# Designing a minibinder against the trigger factor PPIase domain

A loop phenylalanine, beside a cluster of other aromatic side chains, is the landmark of this site on the FKBP-type PPIase domain of *Mesorhizobium japonicum* trigger factor. The binder is a helical protein of 92 residues.

Target sequence: GDRVSIDYVGKIDGEAFAGGAGTDQLLVLGSKEFIPGFEDQLIGTKAGDEKQVTVTFPENYQAAHLAGKEATFDVTVKEVSKPGEL

Starting binder: SPDEMYTIFPFFAAQDEVKSPRELRALIERGIRAMVRRRGRQVGASEEEVEEVYREALRELDRFSLEELFGNRRAVTRAMNRIKRRMYRLIQ

All structures and effects here are computed, and none has been confirmed by experiment. Each variant is built on and compared with the baseline, the best design up to that point.

## 1. Positions 9, 88 and 89

F to A at position 9, Y to F at position 88 and R to A at position 89 are together predicted to be deleterious. In helix 1, binder F9 nestles among target Y8, G20, F34, I35, F57 and F73, whereas alanine reaches only F57. In helix 4, F88 keeps target V28 and adds S31, and A89 loses only a glancing contact. The emptied hydrophobic pocket is a plausible cause, though not an isolated one.

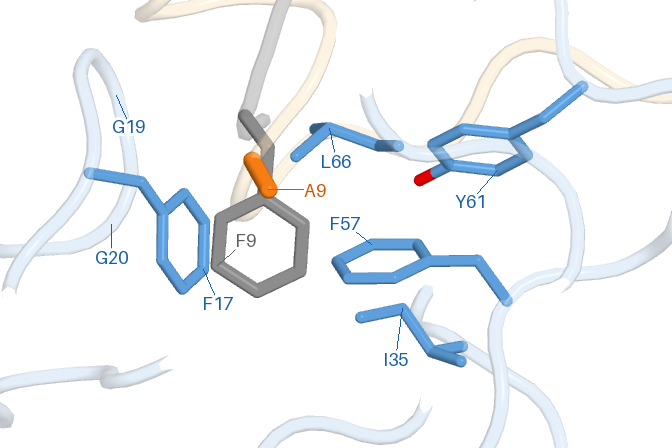
F to A at position 9 near target I35, F57 and Y61, with the old side chain gray, the new one orange and target residues blue. In every panel, a dashed line is a polar contact in that particular model; the discussion ignores those that don't recur across predictions.

## 2. Positions 7, 42 and 88

With T to L at position 7, Q to R at position 42 and Y to F at position 88, the modelled interaction gets weaker. Loop position 7 still only grazes target E33, and F88 still rests on V28. In helix 2, R42 keeps glutamine's hydrogen bond to the target S31 backbone and adds one to G30. These contacts do not explain the decline.

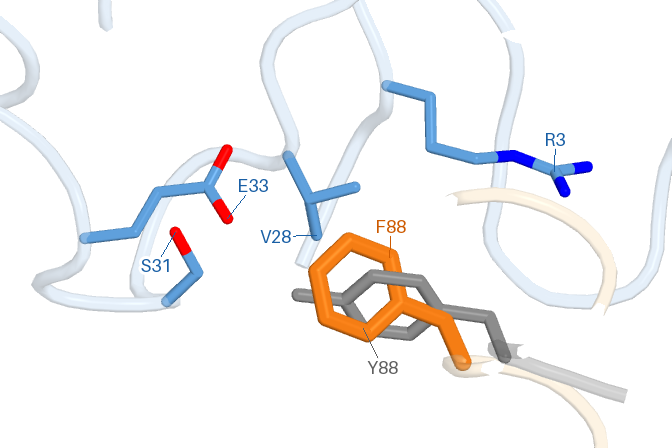
Y to F at position 88, with target R3, V28, S31 and E33.

## 3. Position 8

I to V at position 8 is predicted to be neutral. This helix 1 residue stays against target F34, now also meeting Q25 and forming a backbone hydrogen bond with E33. Isoleucine's extra carbon appears dispensable, but the baseline is unchanged.

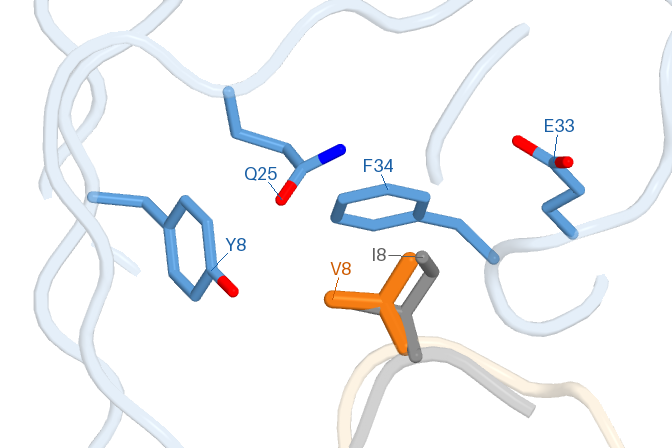
I to V at position 8, with target Q25, E33 and F34.

## 4. Position 10

P to D at position 10 outperforms the baseline in silico and is carried forward. Proline in helix 1 simply leans on target Y61 and Q62. Aspartate keeps that packing and hydrogen-bonds to both, probably suiting this loop because its carboxylate offers acceptors that proline's ring lacks. Binder Q42 also gains a bond to the target G30 backbone.

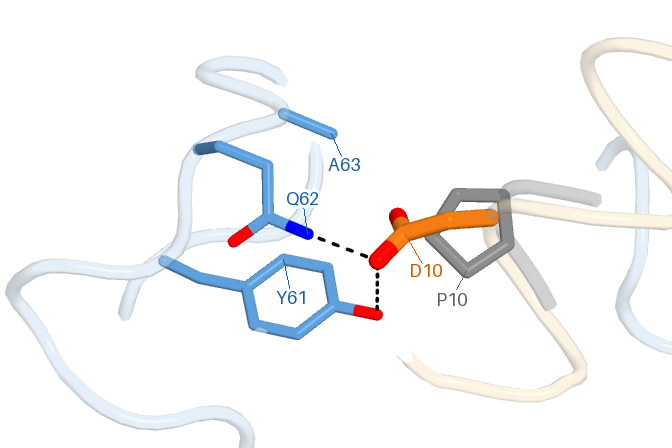
P to D at position 10, with target Y61, Q62 and A63.

## 5. Position 42

Q to R at position 42, this time alone, is predicted to be deleterious. Glutamine bonds to the backbone of target G30 and S31. Arginine keeps only the G30 bond and brings a positive charge near target K32, so repulsion may contribute.

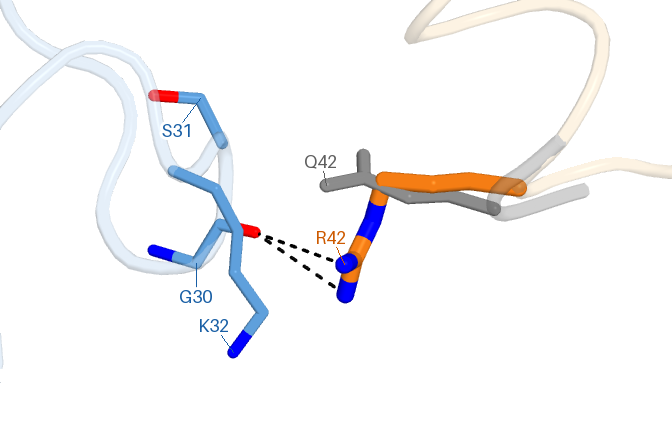
Q to R at position 42, with target G30, S31 and K32.

## 6. Positions 77, 81 and 85

The modelled interaction gets much weaker with T to F at position 77, N to K at position 81 and R to Q at position 85, all in helix 4. F77 spreads from target Q25 onto G22 and T23, and Q85 stays on L26. K81, however, loses asparagine's hydrogen bonds to the backbone of target D24 and L26. A short amide can both donate and accept bonds along a strand, making its loss the leading suspect.

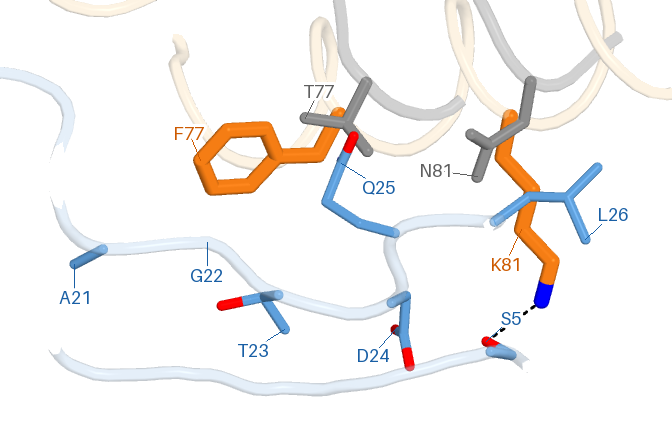
T to F at position 77 and N to K at position 81, with target G22 through L26.

## 7. Positions 10, 42 and 84

Combining D to V at position 10, Q to A at position 42 and K to S at position 84 underperforms badly in silico. V10 touches target Y61 and Q62 without hydrogen bonding, and A42 lets go of G30 and S31. In helix 4, serine is too short to keep lysine's bond to the target L26 backbone or its salt bridge with E33. Any of these polar losses could matter.

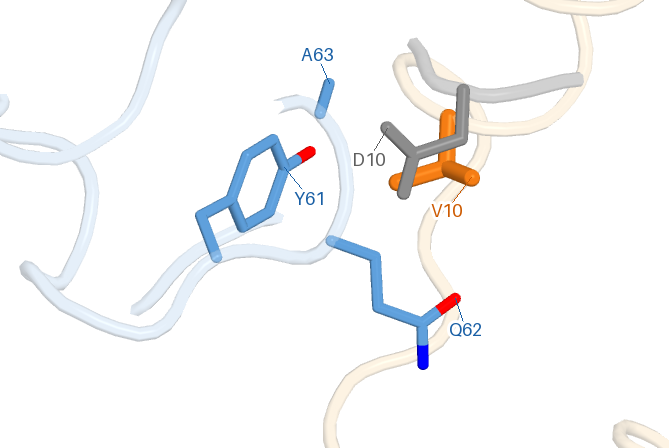
D to V at position 10, with target Y61, Q62 and A63.

## 8. Positions 77 and 89

T to N at position 77 with R to Y at position 89 is predicted to be deleterious. N77 trades packing on target Q25 for hydrogen bonds to the T23 and D24 backbone, while position 89 has no lasting contact either way. The new bonds may not repay the cost of shedding water, but the cause is unclear.

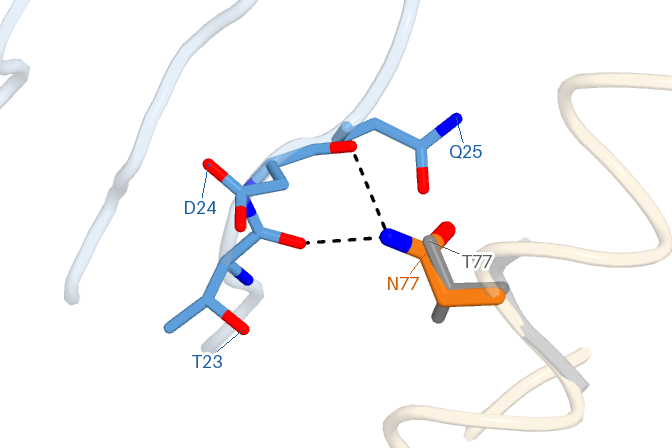
T to N at position 77, with target T23, D24 and Q25.

## 9. Position 74

R to P at position 74 leaves the modelled interaction about the same. Helix 4 loses a salt bridge to target D24, and binder T77 slips off Q25. Neither contact seems to contribute much.

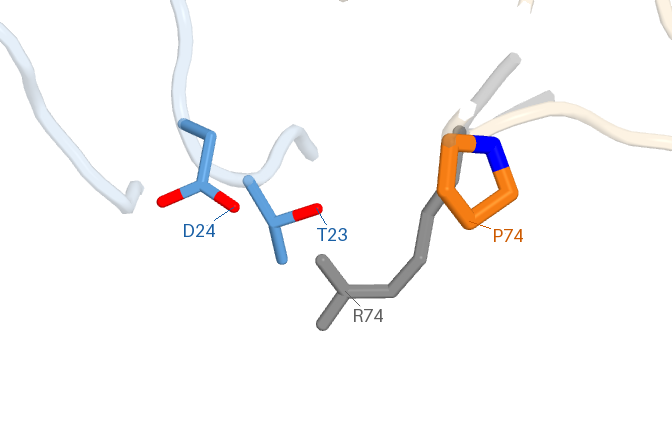
R to P at position 74, with target T23 and D24.

## 10. Position 85

R to I at position 85 is also predicted to be neutral, so the baseline stands. Both side chains lie against target L26, suggesting that nonpolar contact suffices and the charge is optional.

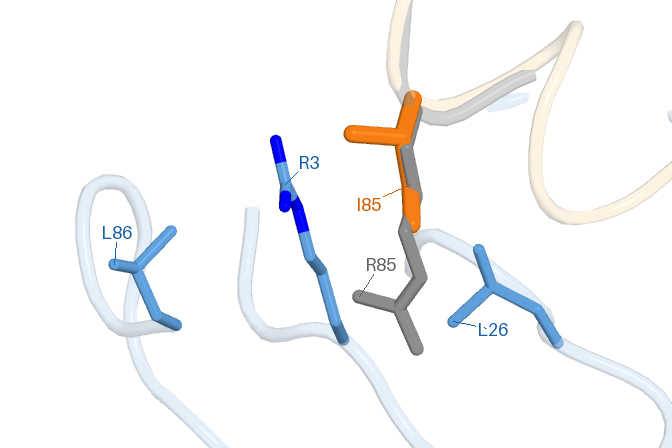
R to I at position 85, with target R3, L26 and L86.

## 11. Positions 8, 9 and 66

I to V at position 8, F to V at position 9 and L to M at position 66 are together predicted to be beneficial, and all enter the baseline. V8 keeps target F34 and the backbone bond with E33. V9 withdraws from the aromatic pocket, retaining only target G19, and the binder's loop residue 66 stays off the interface. The contacts do not account for the gain, but a filled pocket is evidently not required for a favorable prediction.

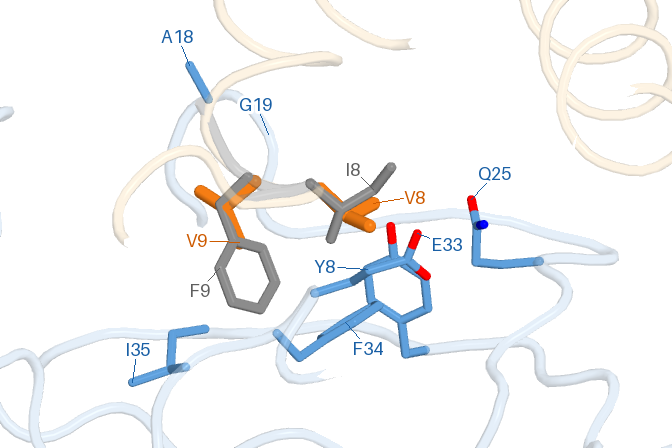
F to V at position 9 and I to V at position 8, with target Y8, G19, E33, F34 and I35.

## 12. Positions 5 and 9

The modelled interaction gets stronger with M to G at position 5 and V to F at position 9, and both are kept. F9 again reaches target Y8, F34, I35, F57 and F73. In the binder's opening loop, G5 exchanges methionine's packing on target Y61 for a backbone hydrogen bond to Q62. Both aromatic burial and glycine's flexibility may help, and their shares cannot be separated.

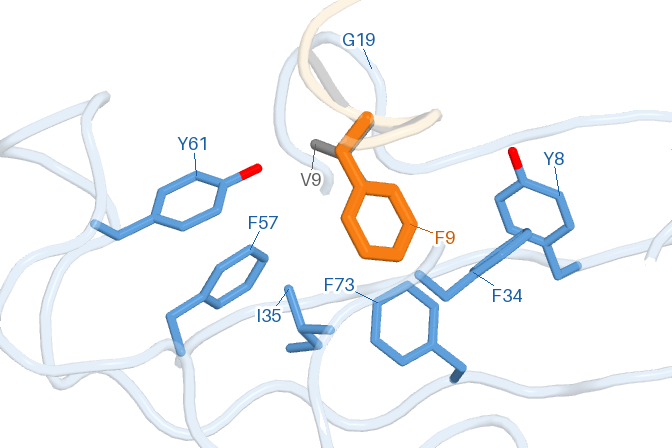
V to F at position 9, with target Y8, F34, I35, F57 and F73.

## 13. Positions 3 and 73

D to E at position 3 with R to E at position 73 underperforms in silico. Loop position 3 stays clear of the target, and position 73 in helix 4 only brushes target A21 with either charge. Binder D10 loses its packing on target Y61, but no direct contact explains the result.

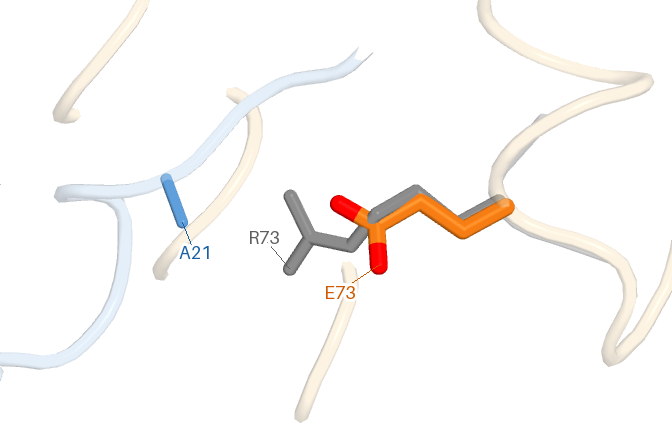
R to E at position 73, with target A21.

## 14. Positions 8 and 10

V to T at position 8 and D to A at position 10 are jointly predicted to be strongly deleterious. T8 keeps target F34 and adds a bond to the E33 backbone. A10 retains packing and a backbone bond with target Y61 but loses Q62, as does binder G5. A looser hold on that loop is a likely cause, though the polar threonine may share the blame.

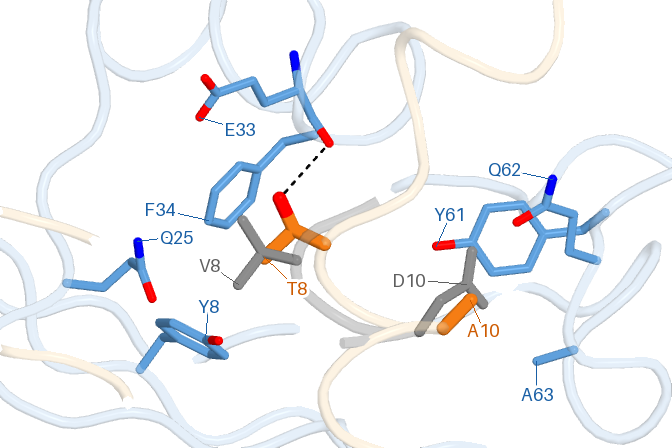
V to T at position 8 and D to A at position 10, with target E33, F34, Y61 and Q62.

## 15. Positions 10 and 12

With D to R at position 10 and F to Y at position 12, the modelled interaction gets far weaker. R10 still bonds to target Q62 but no longer to Y61, and binder G5 loses its Q62 bond. Position 12 in helix 1 skims target G19 and Q25 as before, which points toward the long, positive arginine as a poor substitute for aspartate.

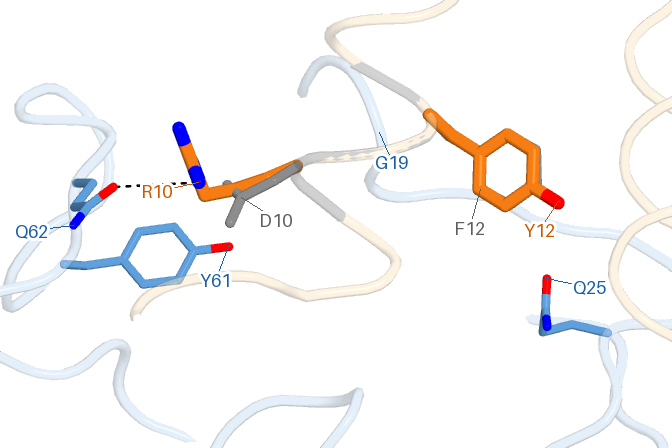
D to R at position 10 and F to Y at position 12, with target G19, Q25, Y61 and Q62.

## 16. Positions 5, 12 and 81

G to L at position 5, F to L at position 12 and N to T at position 81 underperform by a wide margin in silico. L5 swaps the bond to target Q62 for packing on N60, and L12 settles on G19. T81 still touches target L26 but loses the backbone bonds to D24 and L26. Added packing apparently fails to replace the missing hydrogen bonds.

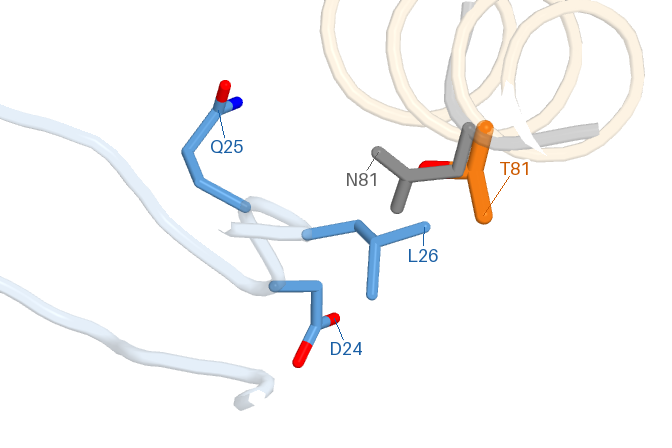
N to T at position 81, with target D24, Q25 and L26.

## The best design

Variant 12 is the best overall, far outperforming the start in silico with a confidently predicted interface. It carries M to G at position 5, I to V at position 8, P to D at position 10 and L to M at position 66.

Final binder: SPDEGYTVFDFFAAQDEVKSPRELRALIERGIRAMVRRRGRQVGASEEEVEEVYREALRELDRFSMEELFGNRRAVTRAMNRIKRRMYRLIQ

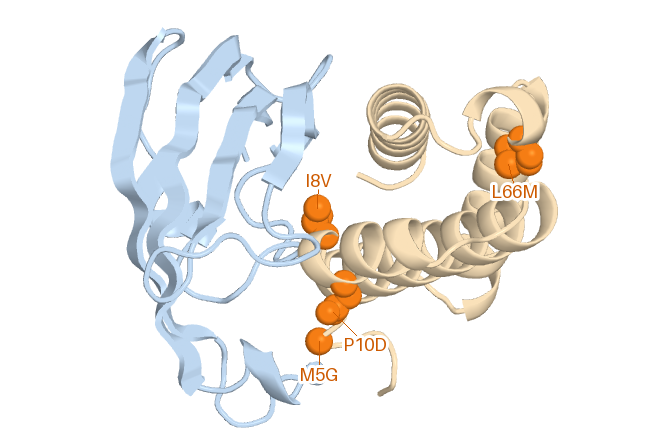
The final complex, with the target pale blue, the binder pale orange and side chains that differ from the start as orange spheres.

## What this target wants

The predictions favor hydrophobic packing surrounded by short polar side chains. The best design places F9 in the pocket of target Y8, F34, I35, F57 and F73, although valine is tolerated in one combination. Position 8 accepts valine or isoleucine against target F34. The clearest gain is aspartate at position 10, bonding to target Y61 and Q62, with glycine at position 5 as possible support.

They also favor neutral Q42 against the target G30 and S31 backbone. In helix 4, they point to N81 along target D24 and L26, and K84 reaching L26 and E33, though both are tested only in combinations. Positions 74 and 85 appear more forgiving.

The changes to avoid, on these predictions, are arginine at position 42 near target K32 and combinations that remove the hydrogen bonds of binder D10, N81 or K84.